Nanobody variants against CcmA

The target is the cell shape determination protein CcmA from an unclassified Desulfobacteraceae bacterium, possibly a single domain of it: MSKKKESKNLSIIDSDLKIEGKLESKGRLVIKGTVRGSIIGETIIIAEGGNVCSDAQVASITIGGSFEGDITASNELIILSTGKCSGKASCKDLVVENGGVLNADVTW

The starting nanobody is: QVQLQESGGGLVQAGGSLRLSCAASGSLSNVLRDGWYRQAPGKQRELVAAINSGGMLNYANSVKGRFTISRDNAANTVYLQMNSLKPEDTAVYYCNVLIRVEEYDFESYWGQGTQVTVSS

Structure prediction before any mutation:
Amino acid sequence: MSKKKESKNLSIIDSDLKIEGKLESKGRLVIKGTVRGSIIGETIIIAEGGNVCSDAQVASITIGGSFEGDITASNELIILSTGKCSGKASCKDLVVENGGVLNADVTW
Amino acid sequence: QVQLQESGGGLVQAGGSLRLSCAASGSLSNVLRDGWYRQAPGKQRELVAAINSGGMLNYANSVKGRFTISRDNAANTVYLQMNSLKPEDTAVYYCNVLIRVEEYDFESYWGQGTQVTVSS
């Protein structure tokens, strides 16, 4: 999917932040820190070093860090070479880069 | 710019076989996944088969055991071998390449499609 010229808000949870709760985002959310709880969003990126334990309902999620929990992605789940994903996932499109770790039950 | 060209479609009787090819022109780097999609008239485009950069394969349930995706890196070409074809496999087949353009940004390239028609 090509994503060009679309202007959306960017939110960043930097590496020092530790958040427990419910996160809602309509734009692009980059997680470099630690998140526990639930996520409802559009485009979620767990950067390398990011650590997320949650139930996530998203359009697209890219995992370059660590995720544990349940994912419902209406579009794609992308696991990068540095990414680790465990738990359960539902998605329409699954991409696992060489080196990425997927220890999850995946349905689509 | 990368351009994808599908070939190998056509008319075939049920139970027959076709092999689709997708040749890429231009420079391809950081490919995350090659895929084949199809779209029948009045239907949404659906994933048929994919192969990621690590070699992991994904198939739609409706084609498992009948279709095989493969990649020839030297020829920069992705193939879809379609065996035991059924009339419900009739569709325009599109190849798709997903690449990483930045650390967390991706681009998707699509071919123009090749028609596959399976007659009963």
């Amino acid at each position: 999917m090509s994503k060009k010229k679309e202007s959306k808000n960017l939110s960043i949870i930097d590496s020092d932040l530790k958040i427990e709760g419910k996160l809602e985002s309509k734009g692009r959310l980059v997680i470099k820190g630690t998140v526990r709880g639930s996520i409802i969003g559009e485009t979620i990126i767990i950067a390398e070093g990011g650590n997320v334990c949650s139930d996530a309902q998203v359009a697209s999620i890219t995992i370059g860090g660590s995720f544990e929990g349940d994912i419902t992605a209406s579009n794609e789940l992308i696991i990068l070479s540095t990414g680790k994903c465990s738990g359960k996932a539902s998605c329409k499109d699954l991409v696992v880069e060489n080196g990425g770790v997927l220890n999850a039950d995946v349905t689509w | 710019q990368v351009q994808l060209q599908e070939s190998g479609g056509g008319l075939v009787q049920a139970g027959g076989s076709l092999r689709l090819s997708c040749a890429a022109s231009g420079s391809l780097s950081n490919v995350l996944r090659d895929g084949w999609y199809r779209q029948a008239p009045g239907k949404q485009r659906e994933l048929v088969a994919a192969i990621n950069s690590g070699g992991m394969l994904n198939y739609a349930n409706s084609v498992k055991g009948r279709f095989t995706i493969s990649r020839d890196n030297a020829a920069n070409t992705v193939y879809l071998q379609m065996n035991s074809l059924k009339p419900e496999d009739t569709a325009v087949y599109y190849c798709n390449v997903l690449i990483r353009v930045e650390e967390y940004d991706f681009e998707s390239y699509w071919g123009q499609g090749t028609q596959v028609t399976v007659s009963s």

The site is a largely nonpolar surface with charged residues among its strands and loops. CDR1 and CDR2 lie along target residues D93 to N98, with framework Y37 hydrogen bonding to the target's D93. CDR3 covers target I45, T62, I78 and L80 and forms salt bridges with target R28 and E97. Numbering is sequential along each chain and follows no antibody scheme.

All structures are models, and every verdict on binding is a prediction drawn from the modeled interface, not a measurement. Each variant is built on and compared with the template, meaning the best design so far.

The first variant is F106→K in CDR3, where the phenylalanine rests against target T62, I78 and L80. The mutation is predicted to diminish binding. No reliable pose emerges, plausibly because a charged amine is costly to bury against those aliphatic side chains.

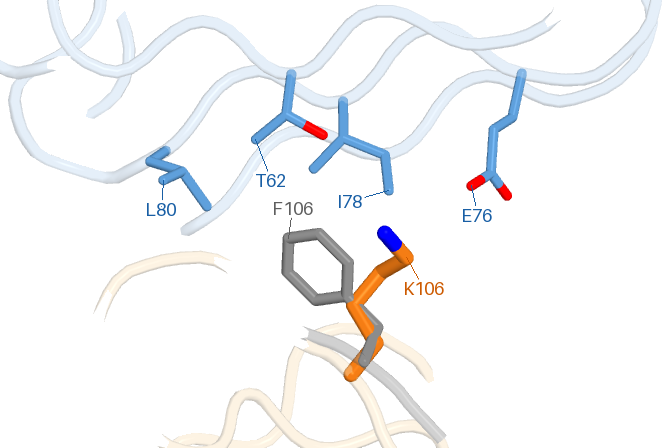
F106→K beside target T62, E76, I78 and L80, with the old side chain in gray, the new one in orange and target residues in blue. The close-ups each come from a single predicted structure, whose polar contacts are dashed; some don't hold up in repeat predictions, and the text doesn't count them.

The next variant combines R33→L, R100→P and F106→Y. In the template, R33 of CDR1 pairs with target D93 and touches V95, R100 of CDR3 pairs with target E97 and touches L80, and F106 covers the nonpolar patch. Predicted affinity is much lower, and the complex cannot be modeled with confidence. Removing both salt bridges may contribute, as may proline's constraint on the loop, but the effects cannot be separated.

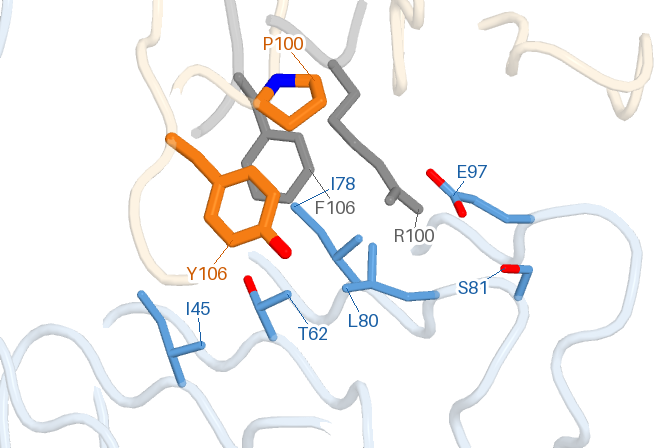
F106→Y and R100→P with target I45, T62, I78, L80, S81 and E97.

F106→Y is then made alone, adding a hydroxyl to the ring that meets target T62, I78 and L80. The predicted effect is strongly negative, again without a dependable pose. The hydroxyl may lack room or a hydrogen-bond partner there. This mutation could by itself account for the preceding result.

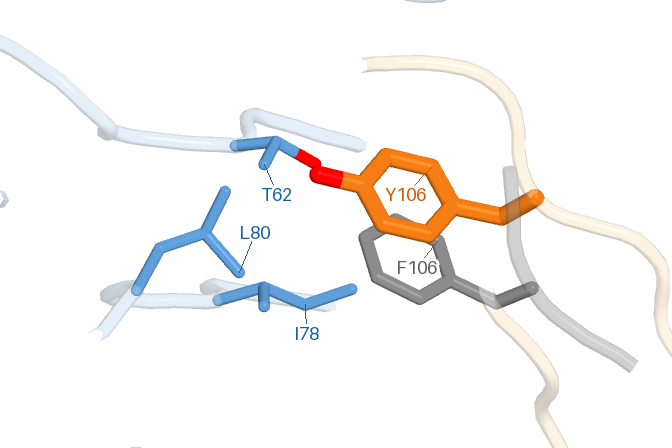
F106→Y with target T62, I78 and L80.

R100→F replaces the arginine that lies on target L80 and pairs with E97. It is predicted to diminish binding sharply, and the model does not settle on a placement. A phenyl ring could cover leucine but offers nothing to a carboxylate, so the lost charge pairing is the likely cause.

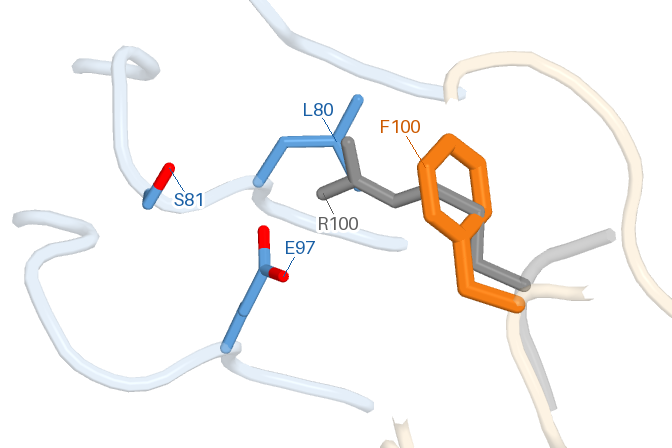
R100→F overlaid on the template's pose, with target L80, S81 and E97.

S53→M and G54→S in CDR2 come together with F106→P. S53 hydrogen bonds to the backbone of target N98, G54 only grazes target V96 and N98, and F106 sits on the patch around target I78. Predicted affinity is far lower, with the pose uncertain. Methionine lacks serine's hydroxyl and proline may reshape CDR3, though neither can be singled out.

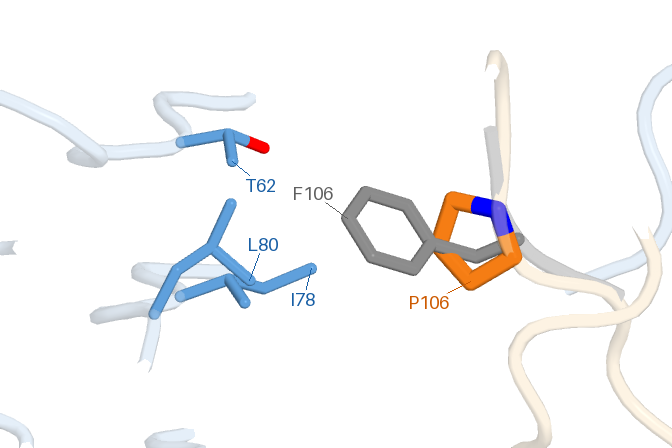
F106→P overlaid on the template's pose, with target T62, I78 and L80.

Another variant carries G54→Y, L98→V and Y104→L. G54 hardly reaches the target, while L98 of CDR3 touches target V95. Y104, also in CDR3, lies against target I45, A47 and L80, hydrogen bonds to the E48 backbone, and uses its own backbone to bond with R28. The predicted effect is large and negative, and no trustworthy pose results. Shrinking two CDR3 side chains may leave gaps, or the new CDR2 ring may crowd the site.

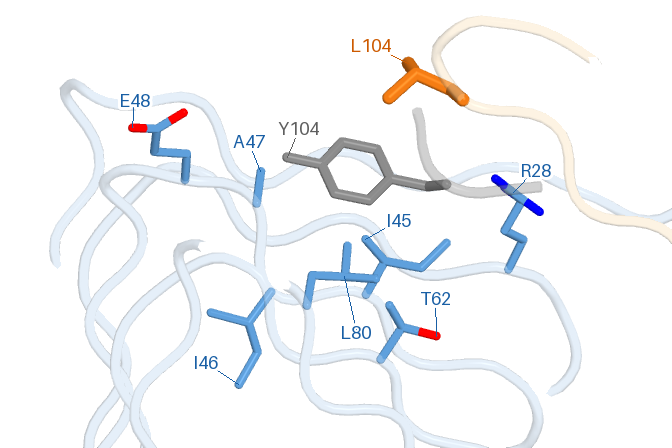
Y104→L overlaid on the template's pose, with target R28, I45, I46, A47, E48, T62 and L80.

N52→Y alters a CDR2 asparagine that touches target V96 and hydrogen bonds to its backbone. Predicted affinity is lower, and the placement becomes uncertain. A compact amide suits an exposed strand backbone, and a tyrosine is probably too long to make the same bond.

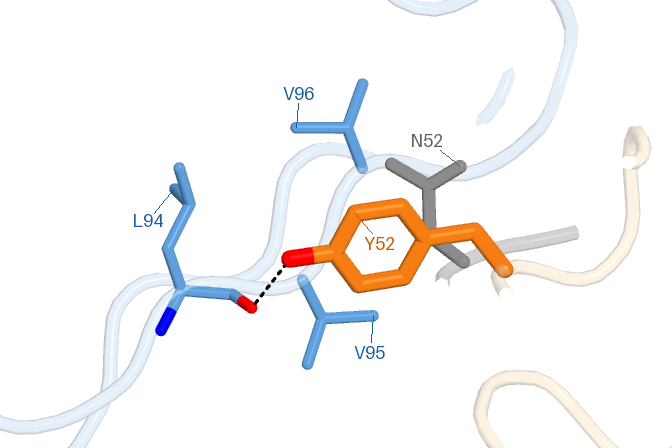
N52→Y with target L94, V95 and V96.

G54→N adds a side chain where glycine only brushes target V96 and N98. This is predicted to boost binding. N54 now nestles against target V96, suggesting that it fills unused space, and asparagine also tolerates many of the turn conformations that glycine adopts. The variant becomes the template.

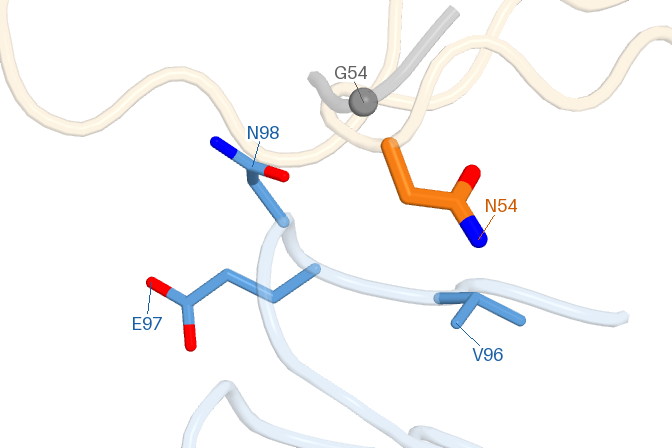
G54→N with target V96, E97 and N98.

N52→L, D105→E and F106→I are next applied together. N52 touches target V95 and bonds to the V96 backbone, D105 of CDR3 pairs with target R28, and F106 covers target T62, I78 and L80. The combination is predicted to diminish binding greatly and yields no reliable pose. Leucine cannot make the amide's hydrogen bond, which would fit the N52→Y result, but the other mutations may also matter.

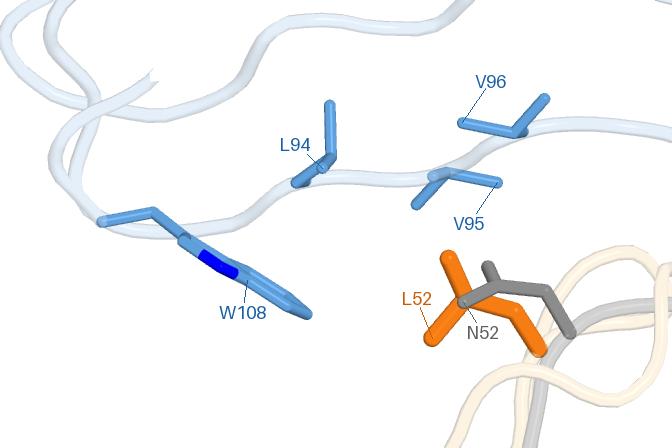
N52→L with target L94, V95, V96 and W108.

The following variant has N58→L, L98→Y and D105→E. Beforehand, N58 of CDR2 touches target W108, L98 touches target V95, and D105 pairs with target R28. The predicted effect is positive. L58 reaches target L94 as well as W108. Y98 keeps target V95, adds I78 and hydrogen bonds to E76, while E105 preserves the salt bridge. Elsewhere, binder R33 gains packing against target D93 and a bond to the L94 backbone, and framework L47 meets target W108. Wider nonpolar coverage and a well-placed hydroxyl could both help, though no single mutation can take the credit. All three enter the template.

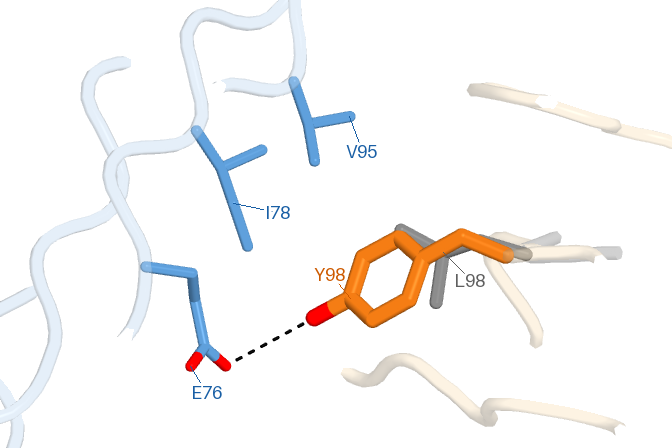
L98→Y with target E76, I78 and V95.

Y104→W enlarges the ring that lies on target I45, A47 and L80, at a position that also hydrogen bonds to target R28 and the E48 backbone. Predicted affinity is lower. Tryptophan retains the packing and the backbone bond to target R28 but loses the bond to E48, which suggests that the tyrosine hydroxyl matters beyond the ring's bulk.

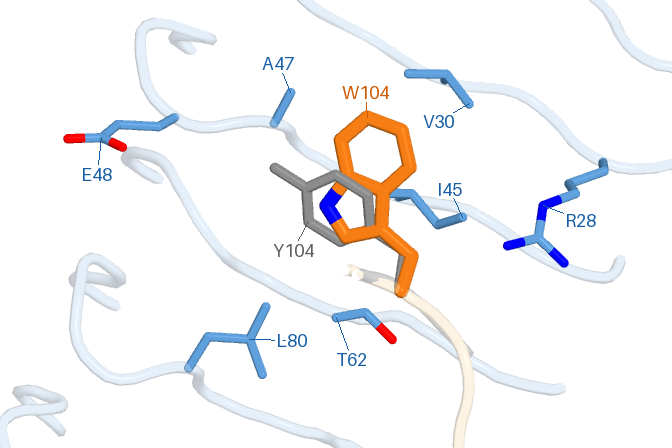
Y104→W with target R28, V30, I45, A47, E48, T62 and L80.

Y104→D puts a short acid in place of that same tyrosine, with its contacts to target R28, I45, A47, E48 and L80. The predicted effect is strongly negative, and no convincing pose is found. Aspartate probably forfeits both the packing and the hydroxyl's bond, while bringing negative charge near target E48.

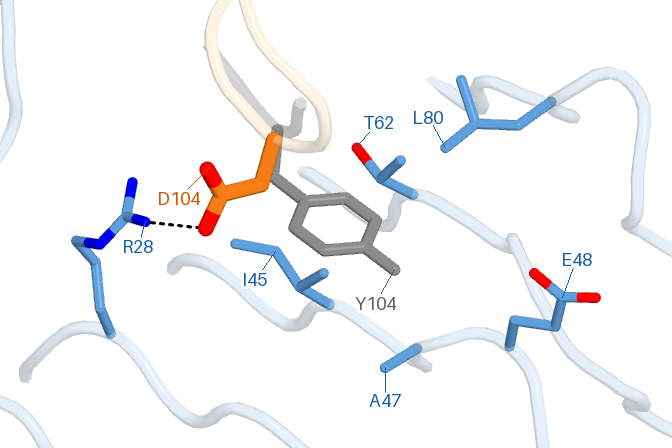
Y104→D with target R28, I45, A47, E48, T62 and L80.

F106→I is now made alone, replacing the ring over target T62, I78 and L80. It is predicted to boost binding substantially. I106 touches only target I78, but its surroundings adjust. Binder S53 gains a bond to the target's V96 backbone, and Y98 leaves target I78 to lie against E76 and bond with D93. The backbone bonds from binder N54 to target V96 and from binder Y104 to target R28 disappear. These exchanges do not fully explain so large a gain, but a smaller, still nonpolar side chain may let the loops seat better. The mutation joins the template. Since D105→E is also present, N52→L looks the likeliest liability in the earlier variant that held all three, although the background differs.

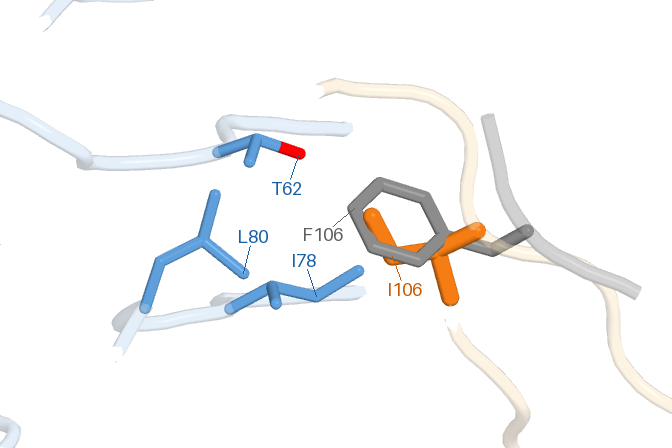
F106→I with target T62, I78 and L80.

R100→Y replaces an arginine whose steady contact in this template is the salt bridge to target E97. Predicted affinity is much lower. Y100 settles on target L80, but the bridge is gone. As with phenylalanine, an aromatic ring seems a poor exchange for the positive charge.

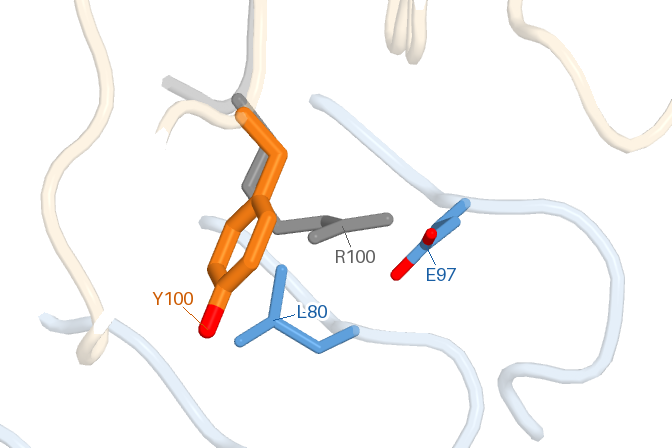
R100→Y with target L80 and E97.

S108→L changes a CDR3 residue with no lasting target contact. Predicted affinity is essentially unchanged. The leucine finds no partner either, which probably explains the neutral result, although binder L58 loses touch with target L94. The template keeps serine.

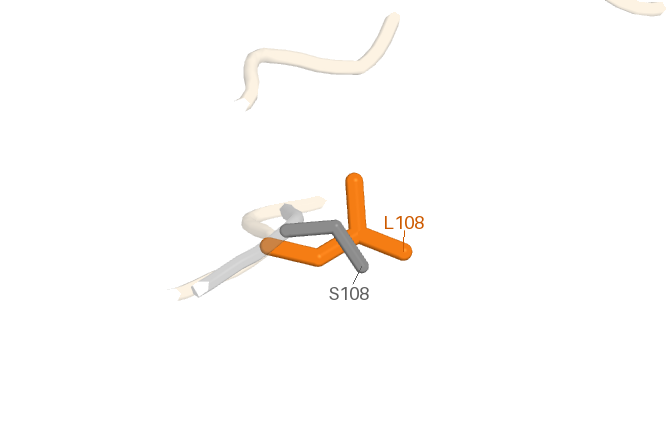
S108→L, with no target residue near enough to draw.

Y109→A trims the neighboring CDR3 residue, which also has no steady hold on the target. The predicted effect is neutral. Alanine likewise stays out of the interface, so the ring appears to contribute little there. The template stays as it is.

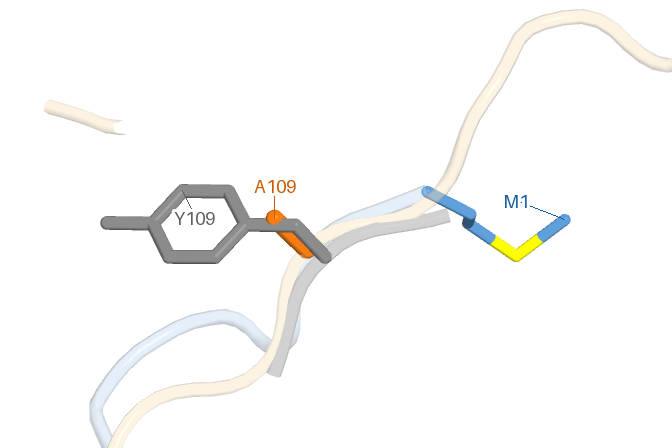
Y109→A with target M1.

L58→F, Y98→L and I106→T are made together. L58 touches target L94 and W108, Y98 lies against target E76, D93 and V95 and bonds to both acids, and I106 touches target I78. The variant is predicted to diminish binding markedly. F58 has no stable contact, L98 retains only target V95, and T106 scarcely reaches target I78. Binder R100 regains target L80, but R33 loses its packing on target D93 and S53 its bond to the V96 backbone. All three mutated positions lose contacts, so the cost may well be shared.

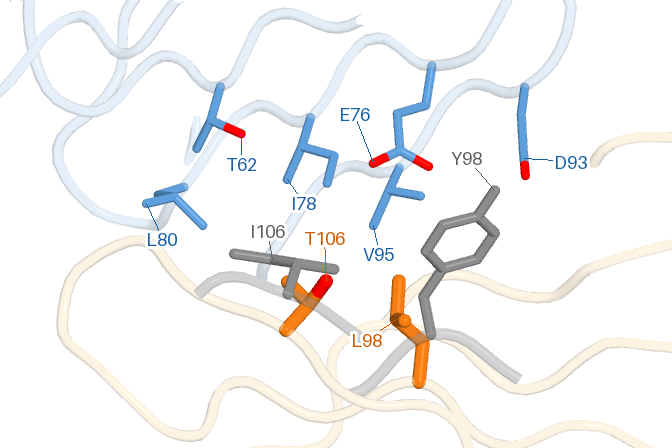
Y98→L and I106→T with target T62, E76, I78, L80, D93 and V95.

The best design carries G54→N, N58→L, L98→Y, D105→E and F106→I. Its modeled interface is confident, and its predicted affinity is far higher than that of the starting nanobody: QVQLQESGGGLVQAGGSLRLSCAASGSLSNVLRDGWYRQAPGKQRELVAAINSNGMLLYANSVKGRFTISRDNAANTVYLQMNSLKPEDTAVYYCNVYIRVEEYEIESYWGQGTQVTVSS

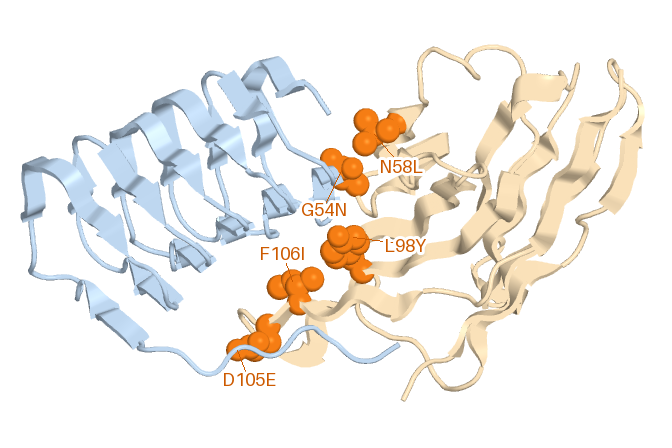
The final complex, with the target in pale blue, the binder in pale orange and the side chains that differ from the start as orange spheres.

For this target, the predictions favor a CDR3 with a positive charge at 100 facing target E97, a tyrosine at 104 that covers target I45, A47 and L80 while bonding to the E48 backbone, and a compact nonpolar side chain at 106 against target I78. In CDR2 they favor small amides at 52 and 54 beside target V96. Leucine at 58 against target L94 and W108, tyrosine at 98 reaching target E76 and D93, and glutamate at 105 facing target R28 are favored as a group. Binder L32, R33, Y37, S53 and M56 complete the contact along target D93 to N98, though none is tested alone.

The predictions argue against aromatic replacements at 100, tryptophan or aspartate at 104, lysine or tyrosine at 106, and tyrosine and probably leucine at 52. Binder positions 108 and 109 appear to offer little either way.